A phenylalanine that offers its ring from the side of a helix is the most distinctive residue of this site, which is otherwise rich in histidines and arginines. The target is a bacterial DNA-binding transcriptional regulator of the MarR family, and the binder is a 92-residue miniprotein. All structures and outcomes here are computed, with each verdict on binding drawn from a modelled interface and none from a measurement.

Target sequence: MQNKVDLVNQVDDTAEQIFESIHTLMHQYRALQFAAIRADELGLTHMEGKVLGYFSRHPGASQSDLAQHSGRDKAQLTRLIARLKEAGLLQAHADARDRRTVRLTLTAEGEALHDTLRQQGRQLAAKAMGGIAAAQRRELLQLLQQVKCNLDQPD

Starting binder: MTLLEKFAEILEENKDEVNDPYWAYKVLKKFKEKYGKEALKELLKILEDVMQDPESPYLKGFTPEEKERLYQFLFFYDGELGSGMFKELVNQ

In silico complex, binder last:
Amino acid sequence: MQNKVDLVNQVDDTAEQIFESIHTLMHQYRALQFAAIRADELGLTHMEGKVLGYFSRHPGASQSDLAQHSGRDKAQLTRLIARLKEAGLLQAHADARDRRTVRLTLTAEGEALHDTLRQQGRQLAAKAMGGIAAAQRRELLQLLQQVKCNLDQPD
Amino acid sequence: MTLLEKFAEILEENKDEVNDPYWAYKVLKKFKEKYGKEALKELLKILEDVMQDPESPYLKGFTPEEKERLYQFLFFYDGELGSGMFKELVNQ
């Protein structure tokens, strides 16, 4: 009789402990990401790094594409994009079909800076997974994906 | 003082709690408690501008140390926007 109550409490505690751990983990992970960016003195804000990543994955996209993707105000992104172009990290091209549309790609310097940010992310992720075998990492990922699927259900 | 300068004071007063997983929420809640909901709404617009523009006029007069604390806050804030917890502060 006592065991049934303990099992229910243990299951509820375990599920809540998992979500609290995920929250705490993400906070700690973000703190380490921020410290790594500042330690290398790359001179980029967080948002500038995200924009470089976007155009690395979507070369030739427009500013309107970025605004739609991010859900951010186009006018505010205009200033950010202008700074990245002035810094030599983005380059603009006129669209062959609509010359009013500006298409953006990373410069060689922009690609190198983005690669540095990606390498920092990979190094931090590798450190975080230290002592966890590849099969266990795949299982963890599958379990997290299942949790996400459960949360996406309408009810 | 500007709203951003007022917020920077709250960040300074709470700098030792940055390891609290709810730190970004708690400092915004303290700002709301001190300055009210309408000031919080305005602050969030200013934070969005600063997050997208490192040369924002709102940053004039900020020391490097003050900017660092603000950028650290914005890193957590941006990462937690999808949770909806900041919308709750605005909506009461």

That phenylalanine, target F34, shares a helical face with H23, H27 and R30. The binder meets this face with its loop at 18–22 and with helix 4, while helix 3 and the following loop reach target M47, R72, Q76 and R83. Each step edits the best design so far, called the parent.

The first step makes D49→S/F75→N. Binder D49, in helix 3, only grazes target Q76 and R79, whereas F75, in helix 4, lies among target R30, Q33, F34, I37 and H46. The pair is predicted to be severely damaging, and the parent stays. The variant cannot be placed reliably on the target. Replacing a well-surrounded ring with a small amide is a plausible cause, but the loss of an acid near target R79 may also contribute.

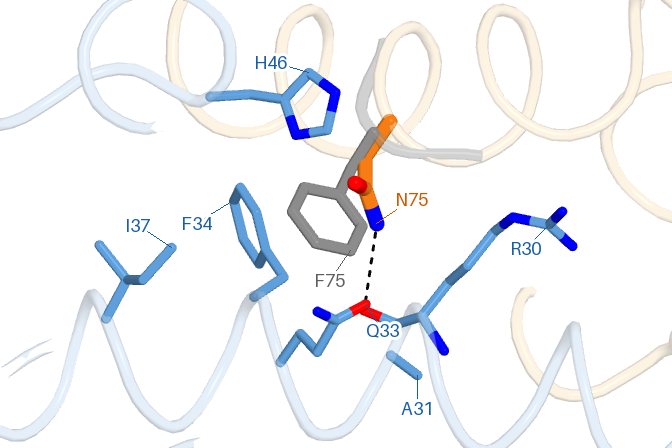
F75→N is shown among target R30, Q33, F34, I37 and H46, with the old side chain gray, the new one orange and the target's residues blue. Here and below, any dashes link polar atoms that lie close in one sampled model; the text follows the consensus of the predictions, so the two can differ.

Next comes E68→K in helix 4, where the glutamate rests against target F34 and R38 and forms a salt bridge with the arginine. The edit is predicted to be damaging and is dropped. The lysine merely brushes F34, the bridge is gone, and binder M51 loses its contact with target M47. A positive charge probably suits this spot poorly because its neighbor on the target is also positive.

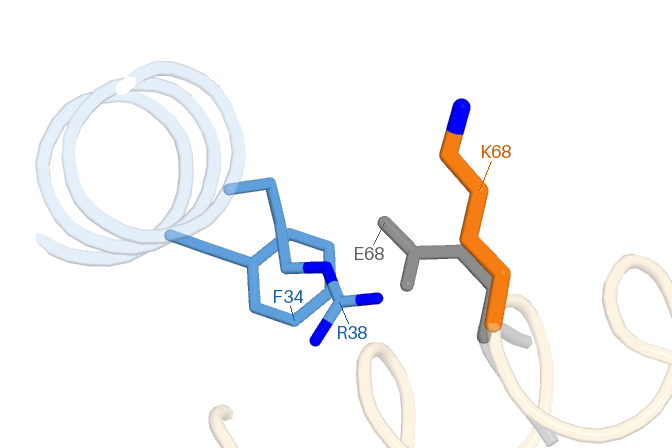
E68→K is shown beside target F34 and R38.

M85→R changes a helix 5 residue that has no stable contact with the target. This step is predicted to be advantageous, and the variant becomes the parent. The arginine hydrogen-bonds to target H23, so the gain likely comes from a long polar side chain reaching a partner that methionine leaves unused.

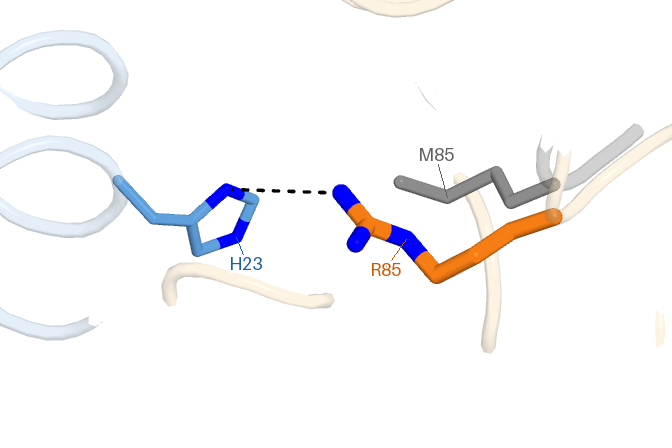
M85→R is shown with target H23.

In V18→A/E80→D, both side chains become shorter. Binder V18, in the loop, hydrogen-bonds through its backbone to target H27, and E80, in helix 4, leans on target H23. The predicted effect is severely damaging, so neither edit is kept. No dependable binding arrangement emerges. Aspartate may fall short of H23, or alanine may support the loop less well, and the step cannot separate the two.

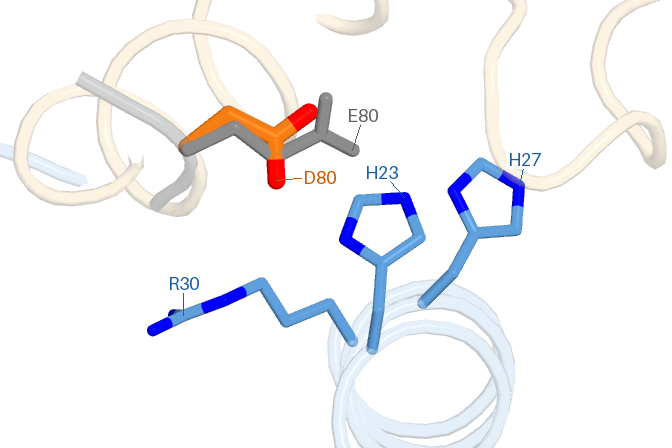
E80→D is shown near target H23, H27 and R30.

E55→A/E80→A removes two acids: binder E55, a loop residue at the fringe of target R83, and again the glutamate against target H23. This too is predicted to be severely damaging, and the parent is unchanged. The binder's position is once more unresolved. Shortening E80 is common to both failures, which suggests that its reach matters, although it is never edited alone. Losing negative charge beside a basic surface may add to the cost.

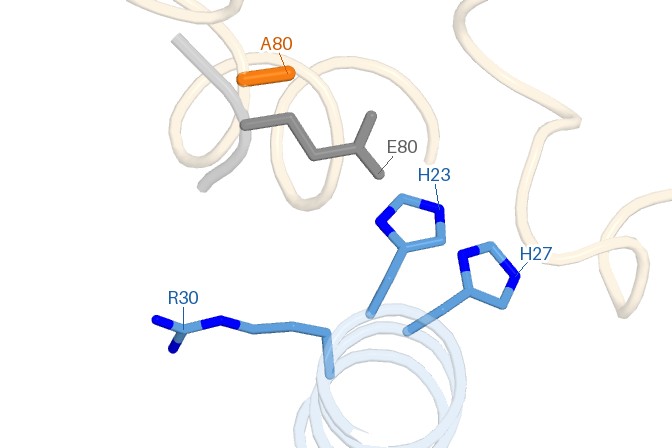
E80→A is shown with target H23, H27 and R30.

The following step is N19→I, at a loop residue in only marginal contact with target H27. Predicted to be severely damaging, it is discarded. The model finds no convincing placement, and so slight a contact does not explain this. One possibility is that a branched, hydrophobic residue disturbs a loop whose backbone must line up with H27.

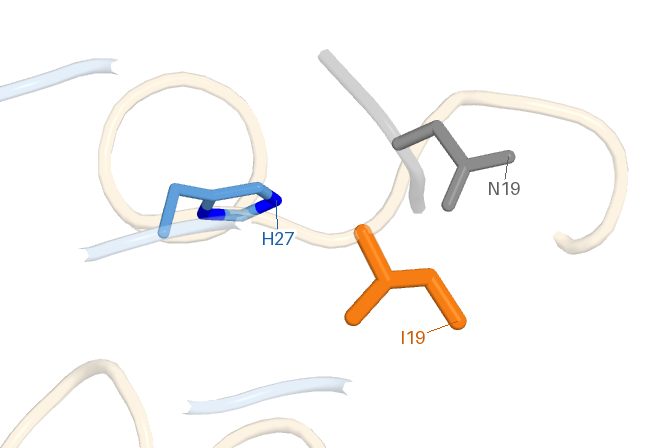
N19→I is shown near target H27, with the variant laid onto the parent's pose.

E55→V/Y71→M combines the loop position at the edge of target R83 with a helix 4 tyrosine that lies against target F34. The combination is predicted to be tolerated, with essentially no change, and the parent is retained. Valine still skims R83, and methionine makes only light contact with F34. Neither the acid nor the ring appears essential, which points further toward E80 as the cause of the earlier double-alanine result.

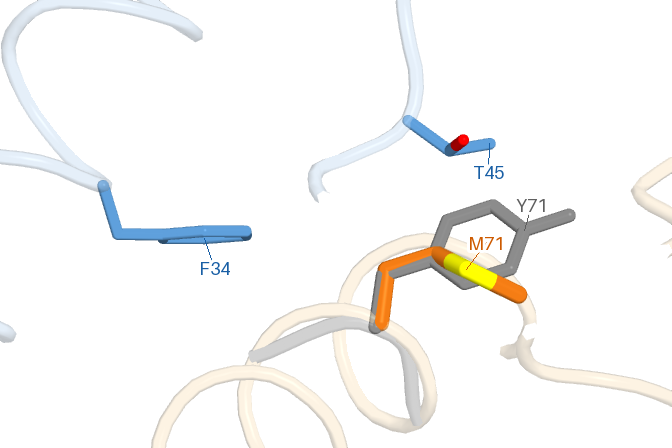
Y71→M is shown with target F34 and T45.

Q52→S/R85→H alters two hydrogen-bonding residues. Binder Q52, in helix 3, lies against and bonds to target Q76, with its backbone bonded to target R83, while R85 bonds to target H23. The step is predicted to be damaging and is not carried forward. Serine keeps a contact with Q76 but neither hydrogen bond, and histidine has no lasting partner. Both replacements are probably too short, and their shares of the loss are unknown.

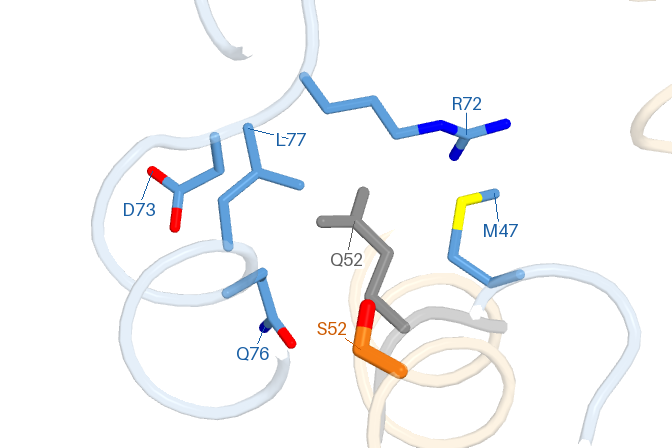
Q52→S is shown among target M47, R72, D73, Q76 and L77.

Q52→F/Y71→A revisits the glutamine at target Q76 and the tyrosine on target F34. Together the edits are predicted to be advantageous, and both enter the parent. Binder F52 nestles among target M47, R72, Q76 and L77 and keeps the backbone bond to R83, while A71 still touches F34. The ring seems to fill a partly hydrophobic hollow that glutamine leaves open. This is the likelier source of the gain, though the alanine may contribute.

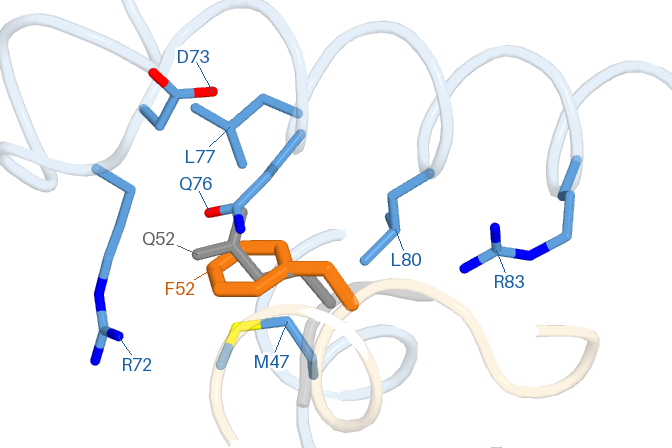
Q52→F is shown with target M47, R72, Q76, L77, L80 and R83.

N19→Q lengthens the loop residue at the margin of target H27 by one methylene. The prediction is that it is tolerated, with no real change, so the parent stands. Glutamine touches H27 just as lightly. Set beside the isoleucine result on an earlier parent, this suggests that the position favors a polar side chain without a branch near the backbone.

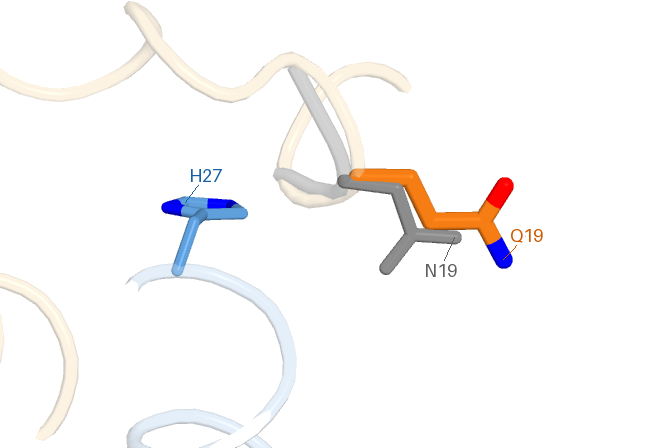
N19→Q is shown beside target H27.

V18→F/D20→S changes two loop residues whose backbones hydrogen-bond to target H27. The result is predicted to be severely damaging, and both edits are set aside. The bonds to H27 survive, and F18 even gains contact with target A31. However, binder P21 loses its backbone bond to target H23 and its contacts with T24 and H27. The bulky ring or the missing aspartate probably shifts the loop, at a cost greater than the new contact repays.

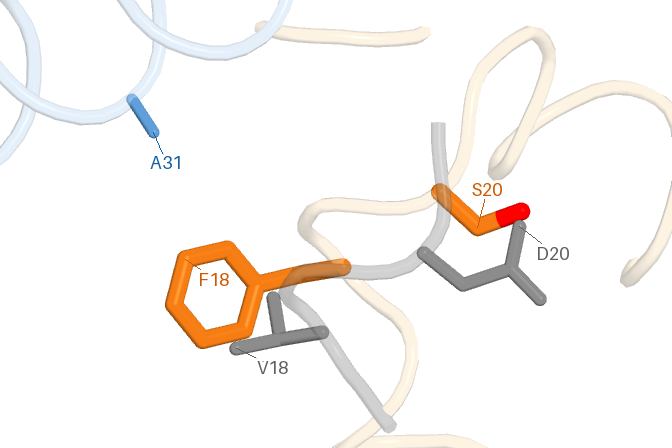
V18→F and D20→S are shown with target A31.

With V18→S/M51→R, the valine bonded through its backbone to target H27 changes along with a helix 3 methionine resting on target M47. This pairing is predicted to be severely damaging and leaves the parent in place. Both contacts persist, but binder R51 brings a positive charge close to target R72, making repulsion a likely factor. Serine may share the blame, since all three replacements of V18 occur in poorly faring variants, always with a second edit.

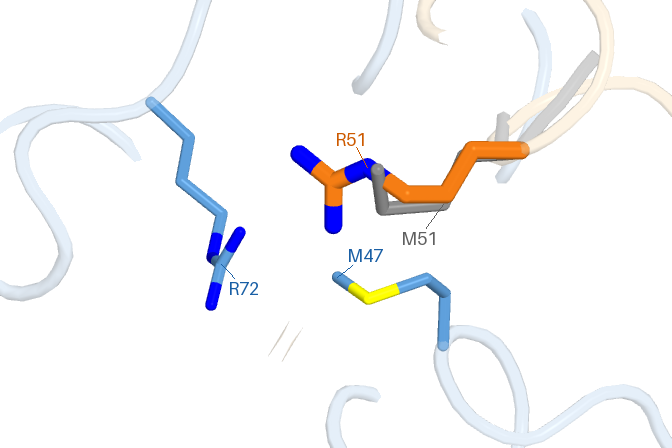
M51→R is shown near target M47 and R72.

W23→Y/F75→H exchanges two rings. Binder W23, in helix 2, hardly reaches target H27, and F75 sits among target R30, Q33, F34, I37 and H46. The step is predicted to be advantageous and supplies the new parent. Y23 remains peripheral. H75 gives up I37 but stays against R30, F34 and H46, adding hydrogen bonds to Q33, H46 and the backbone of R30. A polar ring plausibly suits this pocket by both filling it and bonding to its rim, whereas asparagine offers polarity without the ring. The tyrosine's contribution is not isolated.

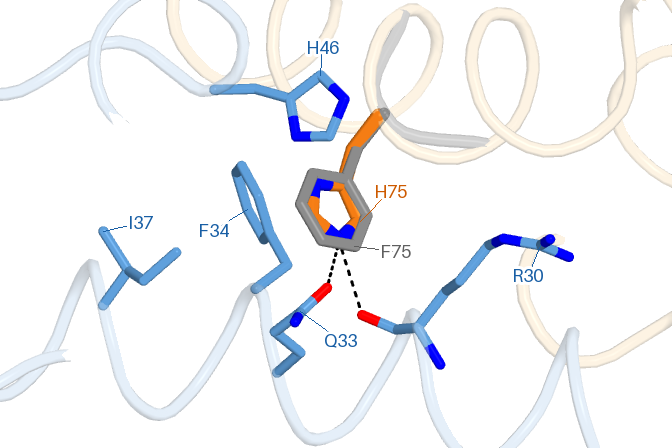
F75→H is shown among target R30, Q33, F34, I37 and H46.

P21→V/E48→L acts on both sides of the interface. Binder P21 lies on target T24 and H27 with a backbone bond to H23, and binder E48, in helix 3, forms a salt bridge with target R72. The edits are predicted to be severely damaging and are rejected. Valine retains only a contact with H23, and leucine just grazes target Q76. The loss of proline's rigid fit, of the charge pair, or of both could account for the result.

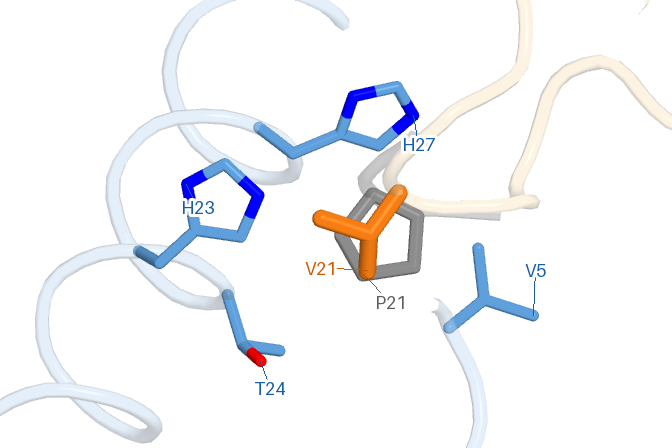
P21→V is shown with target H23, T24 and H27.

F52→Q/E68→W replaces the ring now surrounded by target M47, R72, Q76, L77 and L80, together with the glutamate bridged to target R38. In the prediction this is severely damaging, and the parent is kept. Glutamine retains only Q76 and the backbone bond to R83, while tryptophan touches F34 but not R38. Binder D78 also loses its hold on target H46. Emptying the hollow and breaking the bridge probably both matter, in line with the earlier steps at these positions.

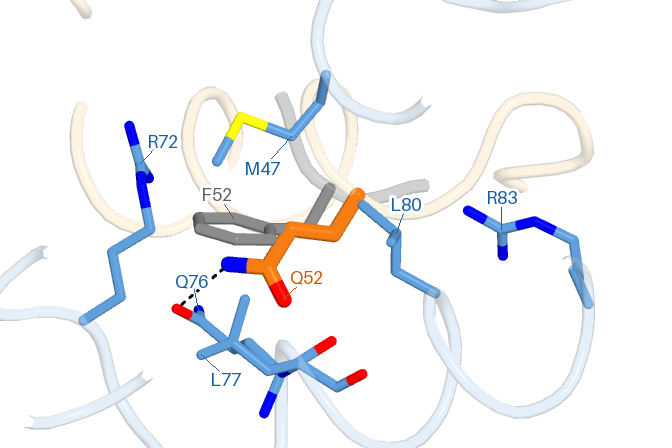
F52→Q is shown with target M47, R72, Q76, L77, L80 and R83.

The best design overall carries W23→Y/Q52→F/Y71→A/F75→H/M85→R. It is predicted to bind far better than the start, and its interface is modelled with confidence.

Final binder: MTLLEKFAEILEENKDEVNDPYYAYKVLKKFKEKYGKEALKELLKILEDVMFDPESPYLKGFTPEEKERLAQFLHFYDGELGSGRFKELVNQ

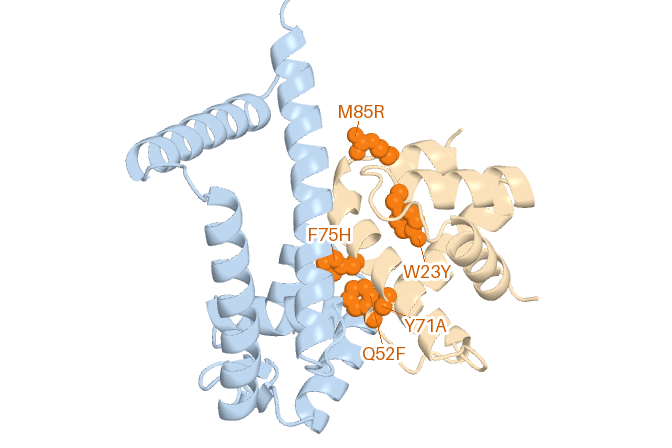
The whole final complex is shown with the target pale blue, the binder pale orange and the side chains that differ from the start as orange spheres.

For this target, the predictions favor a hydrophobic ring at binder position 52, in the hollow formed by target M47, L77 and L80, and a hydrogen-bonding ring at 75, between target R30, Q33, F34 and H46. Binder F76 adds packing against target H27, R30 and A31, while position 71 can be small. Acids suit the basic surroundings: binder E68 pairs with target R38, E48 with R72, D78 with K50 and R72, D49 with R79, and D53 with R83. Near target H23, long polar side chains appear preferable at binder 80 and 85, although neither contact persists in the final model.

The predictions also favor preserving the binder loop that grips target H23 and H27, with V18, D20 and P21 in place and an amide at 19. The changes to avoid are positive charge facing target R38 or R72, shorter side chains at binder 52 or 80, and new bulk or branching in that loop.